# Nanobody design against an Arabidopsis paired amphipathic helix repeat-containing protein

Target sequence: MEPTPDEIDVQMSLRHGGKTTSDALAYIWQVKDTFRDQRENYDMFRMLMFNFKAKRIDQSTLYARLKKLFKEHKNLIIGFNTFLPLGDKIILDGDVEASTSSTARDY

Starting nanobody, numbered sequentially: QVQLQESGGGLVQPGGSLRLSCAASGSISGARFLGWYRQPPGKQREWVATIVRDGSTVYADSVKGRFAISRDNAKNTVYLQMNDLKPEDTAVYYCNAFFGSGASWGQGTQVTVSS

This is the structural model for those sequences.
């Protein structure tokens, strides 16, 4: 079952408090427009948000997957961060991406 | 639906500067995301810069340090200051806005960087 905009909006609102349905819809439109010609990437975004809401993946996994999915679309990372509490922001750093993908996590 | 119109494009030499303006037919204060995209000759449209309603800005790596996006809500206008222009910056530049109700796109303005 595919997540709806309302389900995504509720999850995002809870995480940042005070954000409106309109704010979340504007972000979802931006993601959809960005992946207009890459539908599989938009479908992946929806599946990640649904699995996070369903507690099938945790926050750390969600952020790592979104950072990878949006690697060439930093505007989507900054937009997603606007829904997150201050301490939970996804870090925009090219060096971090390279380090994370090489050896930092495999001990 | 808010309508957007770009201006300020033109022919400029390498190393030169241009300031693009994007005038909106209505209020942009409610837009969550305002941005600039460009389409180089024979290539797909690519993202350039975004300014969020909270004032945060983010840039594509290819323009970081050379371009600056800003907004003036009172004038319903978005700007792109482009400095140290290079031939690879040649493109049609589009502004856009994302609202909860949908997206708005401008018609585009041509920027050509050539000696």

All structures and binding outcomes here were predicted by computation rather than measured.

## Round 1: F98Y

Phe98, in the binder's CDR3, had no assignable contacts because the starting design lacked a reliable pose. With F98Y, predicted affinity increased, and the change was kept. Tyr98 lay against the target's Ala26, Trp29, Gln30 and Asp33 and hydrogen-bonded to Asp33. The added hydroxyl probably gave the ring a polar anchor.

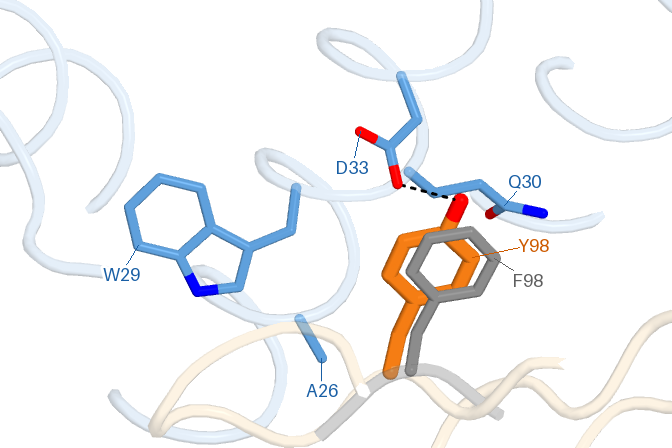
F98Y beside target Ala26, Trp29, Gln30 and Asp33, with the old side chain gray, the new one orange and target residues blue. The close-ups each come from a single predicted structure, whose polar contacts are dashed; some don't hold up in repeat predictions, and the text doesn't count them.

## Round 2: G100V

The backbone of CDR3's Gly100 hydrogen-bonded to the target's Trp29. G100V was expected to weaken the complex and was dropped. No reliable pose remained; perhaps this particular arrangement could not accommodate a branched side chain.

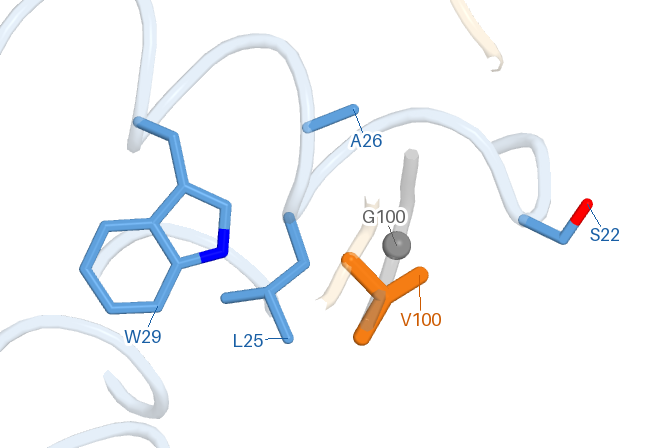
G100V near target Ser22, Leu25, Ala26 and Trp29.

## Round 3: Y98H

Binder Tyr98 covered the target helix from Ala26 to Asp33. The Y98H variant showed greatly reduced binding in the model, so tyrosine stayed. Docking became uncertain, possibly because the shorter histidine could not both pack and reach Asp33.

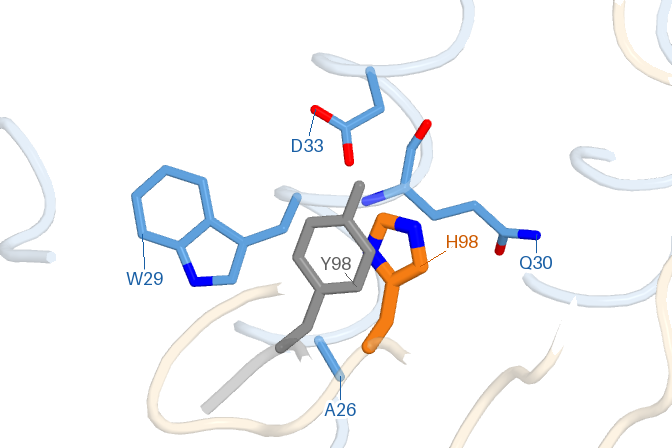
Y98H near target Ala26, Trp29, Gln30 and Asp33.

## Round 4: V58K

Val58, in CDR2, rested against the target's Lys74, Asn75 and Ile78. V58K sharply weakened predicted binding and was discarded. The binder lost its defined pose, plausibly because a long, positive side chain suited neither Lys74 nor hydrophobic Ile78.

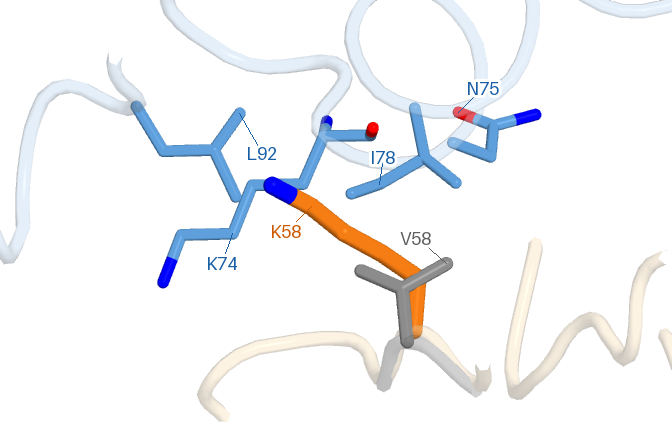
V58K laid onto the earlier pose, near target Lys74, Asn75 and Ile78.

## Round 5: F33Q

Phe33, in CDR1, packed against the target's Ala26, Tyr27, Gln30 and Gly79. The F33Q mutant was predicted to bind far more tightly than the best design so far, and replaced it.

Gln33 hydrogen-bonded to target Gln30 and to both the side chain and backbone of Asn75. An amide can donate and accept hydrogen bonds, which probably let it bridge these two helices. Binder Arg32 traded its salt bridge with target Asp23 for a hydrogen bond to Gln30, while binder Trp47 and Thr50 gained packing against His73 and Asn75, respectively.

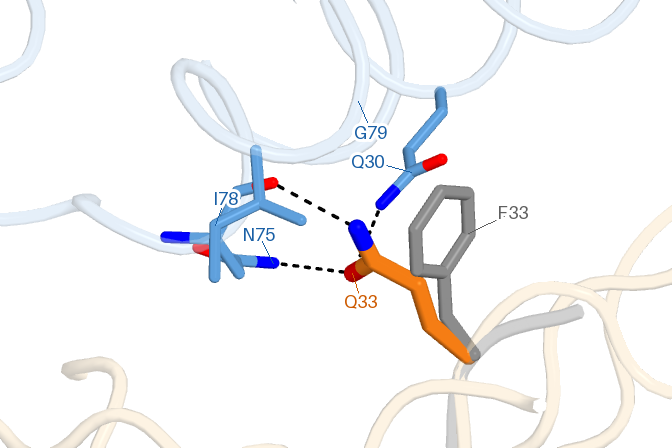
F33Q near target Gln30, Asn75, Ile78 and Gly79, with the old binder laid onto the new pose.

## Round 6: R32N

CDR1's Arg32 touched the target's Ala26 and hydrogen-bonded to Gln30. Against the best design so far, R32N lost heavily on predicted affinity and was set aside. Asn32 still touched Ala26 but was apparently too short to reach Gln30. Binder Trp47 also lost contact with target His73.

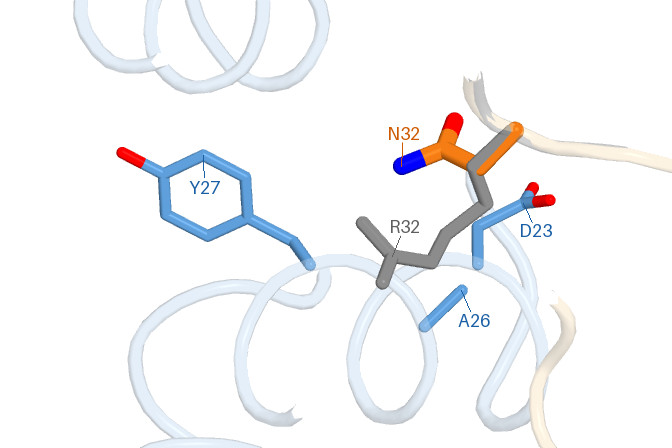
R32N near target Asp23, Ala26 and Tyr27, with the old binder laid onto the new pose.

## Round 7: V52R

CDR2's Val52 only grazed the target's Ile78. With V52R, predicted affinity fell steeply, so valine stayed. No dependable pose emerged, suggesting that even a lightly contacting position may lack room for a large, charged group.

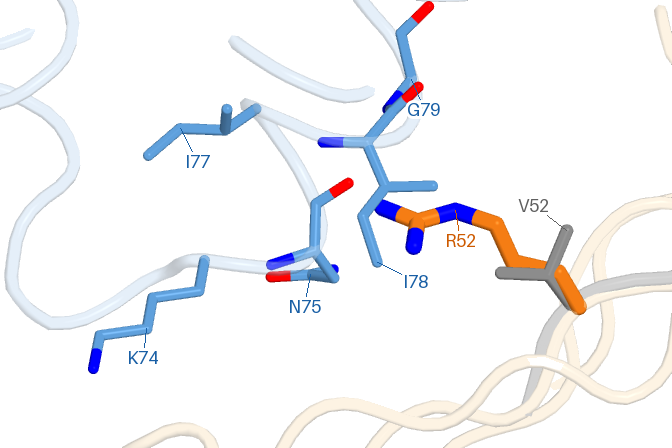
V52R laid onto the earlier pose, near target Lys74, Asn75 and Ile78.

## Round 8: V58Y

Binder Val58 still sat against the target's Lys74, Asn75 and Ile78. V58Y was expected to weaken the complex greatly and was dropped. Tyr58 retained only Ile78, and the pose shifted. Binder Arg32 swung from target Ala26 and Gln30 to Asp23 and Thr82, and binder Gln33 lost its bond to the Asn75 backbone. The ring's bulk probably displaced the binder.

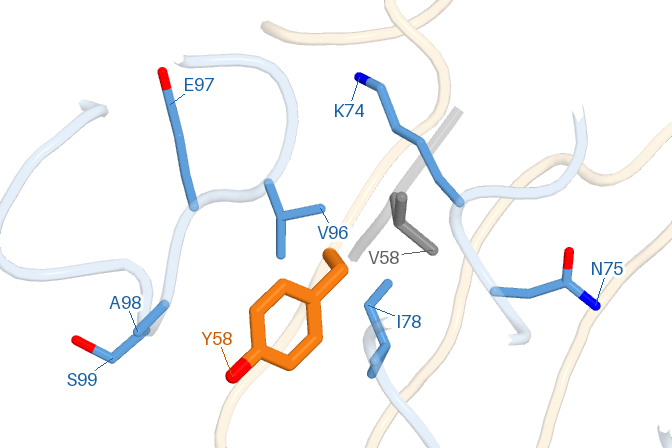
V58Y near target Lys74, Asn75, Ile78 and Val96.

## Round 9: V58F and G100A

Binder Val58 had the same three partners, while Gly100 skimmed the target's Ser22 and Ala26. The double variant showed much poorer modelled binding, and neither change was kept. Phe58 touched only Ile78; Ala100 met Ser22 and Leu25, with a backbone hydrogen bond to Trp29. Binder Gln33 lost both bonds to target Asn75. The resemblance to V58Y casts suspicion on the ring, although neither change was tested alone.

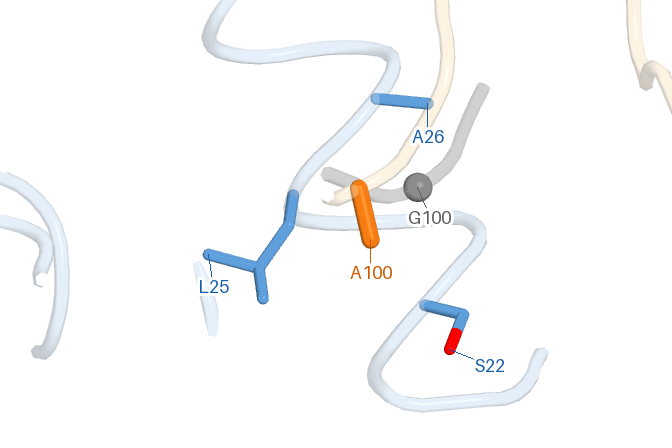
G100A near target Ser22, Leu25 and Ala26, with the old binder laid onto the new pose.

## Round 10: G100V and A103F

In CDR3, Gly100 lightly brushed the target's Ser22 and Ala26, and Ala103 had no consistent partner. Together, G100V and A103F improved predicted binding, and both were carried forward.

Val100 packed against target Ser22, and Phe103 against Asp33. Elsewhere, binder Thr57 gained a backbone-to-backbone hydrogen bond with target Glu97, and binder Lys64 bonded to the Gly94 backbone, although binder Asp61 approached the like-charged Asp95. The larger side chains may have seated the binder better, but credit cannot be divided. G100V alone had fared worse before F33Q, so its effect seems to depend on context.

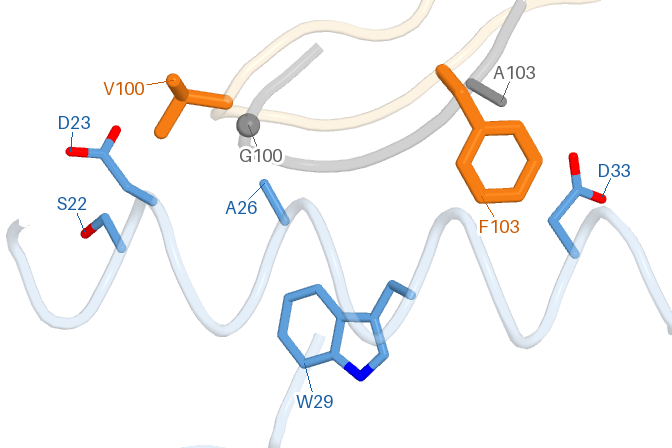
G100V and A103F near target Ser22, Trp29 and Asp33, with the old binder laid onto the new pose.

## Round 11: G55E

CDR2's Gly55 made only glancing contact with the target's Ser99. The G55E mutant was predicted to bind about as well as the best design so far, which was retained. Glu55 found no lasting partner and probably faced solvent.

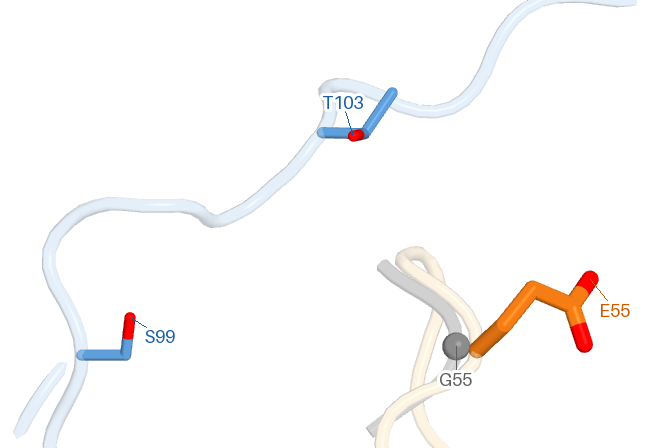
G55E near target Ser99 and Thr103.

## Round 12: Q33N

Binder Gln33 bridged the target's Gln30 and Asn75. Against the best design so far, Q33N lost badly on computed affinity and was discarded. Asn33 bonded only to Gln30, the pose moved, and binder Gln44 lost its bond to target Gln38. One methylene shorter, the same amide apparently could not span both helices.

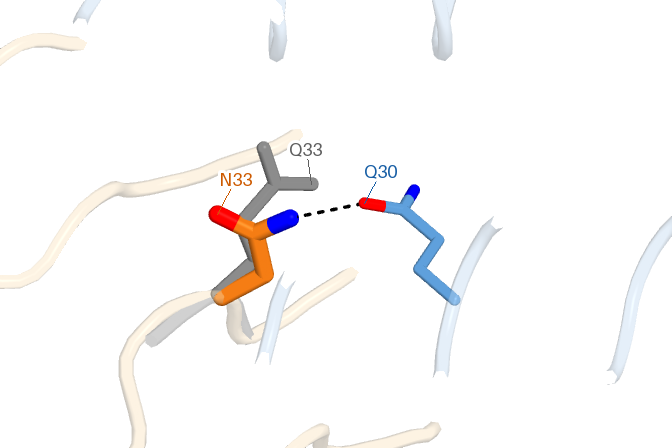
Q33N near target Gln30, with the old binder laid onto the new pose.

## Round 13: T57M

CDR2's Thr57 paired backbone to backbone with the target's Glu97. With T57M, predicted affinity stayed about level, so threonine remained. Met57 preserved the bond and added packing against Glu97, suggesting that the main chain mattered more than the side chain.

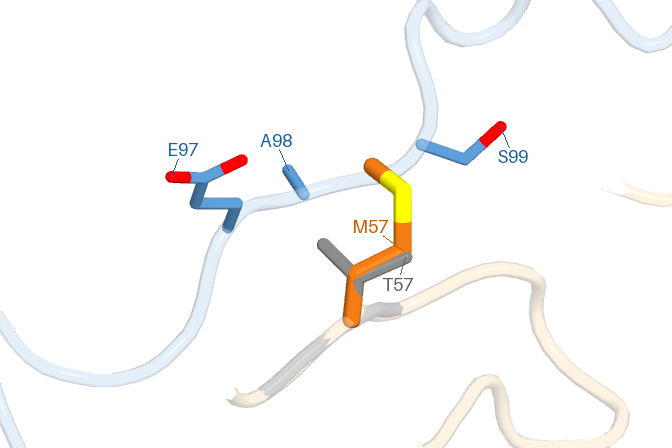
T57M near target Glu97, Ala98 and Ser99.

## Round 14: D54Q

CDR2's Asp54 had no persistent target contact. D54Q was expected to leave the complex essentially unchanged and was not adopted. Gln54 also lacked a partner, which probably explains the tie. Binder Lys64 drew near the like-charged target Lys74 without evident cost.

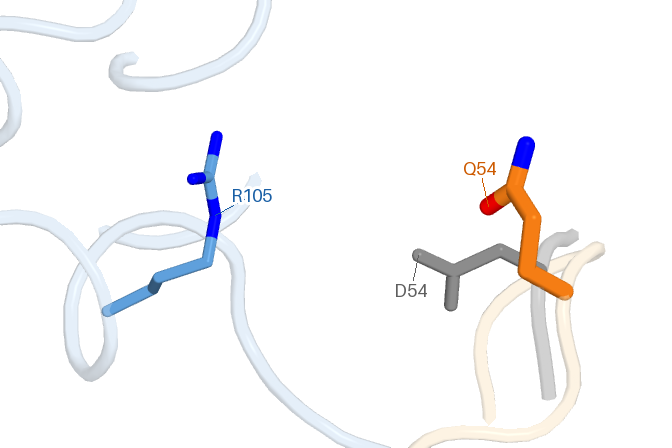
D54Q near target Arg105.

## Round 15: Q33L and G55L

Binder Gln33 bonded to the target's Gln30 and Asn75, while Gly55 grazed Ser99. The double variant showed greatly reduced predicted binding, and both changes were dropped. It had no reliable pose. Leucine's side chain cannot hydrogen-bond, making Q33L the likelier cause, though G55L may have contributed.

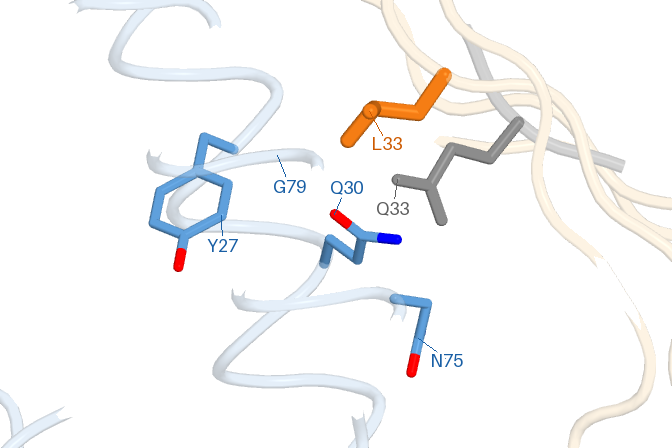
Q33L near target Tyr27, Gln30, Asn75 and Gly79.

## Round 16: Q33Y

Binder Gln33 again linked the target's Gln30 and Asn75. Q33Y severely weakened modelled binding, so glutamine stayed. No settled pose was found. A hydroxyl on a bulky ring probably could not reproduce the amide's bonding geometry.

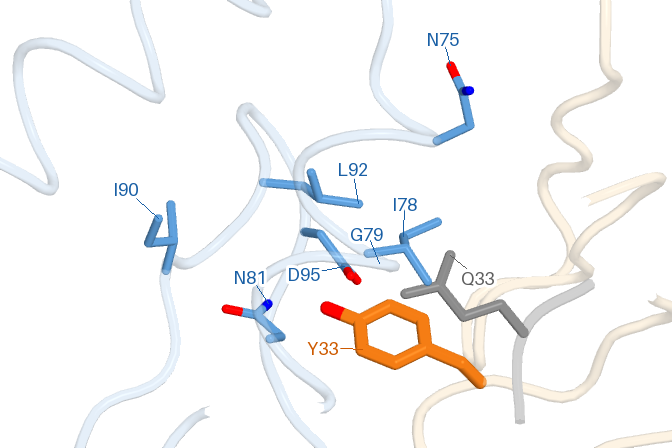
Q33Y near target Asn75, Ile78 and Gly79.

## Round 17: R32W

Binder Arg32 contacted the target's Ala26 and Gln30. The R32W mutant was predicted to bind less tightly than the best design so far and was not kept. Trp32 retained both contacts and added Asp23, Tyr27, Gly79, Thr82 and Phe83. However, the pose shifted, breaking hydrogen bonds from binder Gln33, Gln44 and Thr57 to target Asn75, Gln38 and Glu97, respectively. Those losses apparently outweighed the extra packing and a new salt bridge from binder Arg53 to target Asp23.

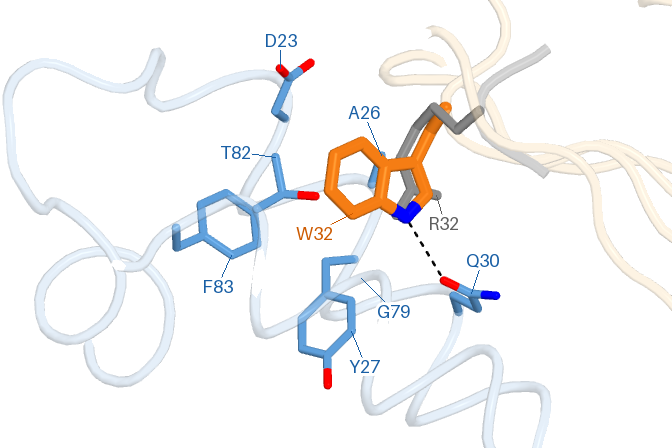
R32W near target Asp23, Ala26, Tyr27, Gln30, Thr82 and Phe83.

## The final design

The best design came from round 10 and carried F33Q, F98Y, G100V and A103F. It had a confidently modelled interface and was predicted to bind far better than the start.

Final sequence: QVQLQESGGGLVQPGGSLRLSCAASGSISGARQLGWYRQPPGKQREWVATIVRDGSTVYADSVKGRFAISRDNAKNTVYLQMNDLKPEDTAVYYCNAYFVSGFSWGQGTQVTVSS

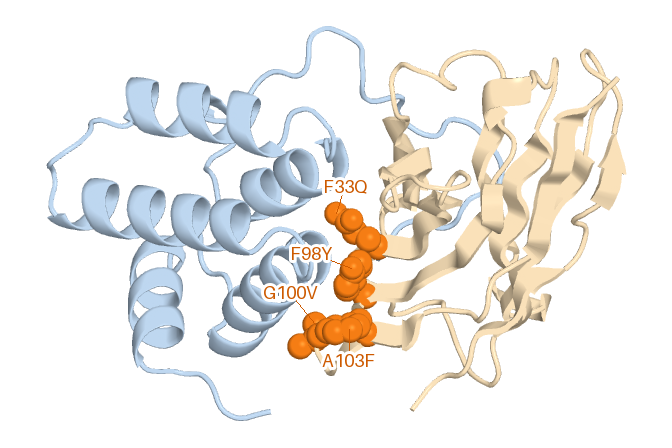
The final complex, with the target pale blue, the binder pale orange and side chains differing from the start as orange spheres.

## What this target wants from a binder

The predictions favor a polar bridge between the target's Gln30 and Asn75. Glutamine at binder position 33 supplied it, supported by the long, hydrogen-bonding Arg32. In CDR3, they favor tyrosine at 98, bonded to target Asp33, with Val100 and Phe103 taken as a pair.

They also favor compact hydrophobic side chains at binder positions 52 and 58, and a backbone at 57 placed to meet target Glu97. The framework contributed untested contacts: binder Trp47 packed against target residues 73 to 75, Trp105 bonded to Asp33, and Asp61 and Lys64 formed salt bridges with Lys74 and Asp95, respectively. The changes tried singly at binder positions 54, 55 and 57 made little difference.

The predictions argue against shorter or aromatic residues at binder position 33, histidine at 98, and large or positive residues at 52 and 58. They also disfavor extra packing that comes at the expense of the central hydrogen bonds.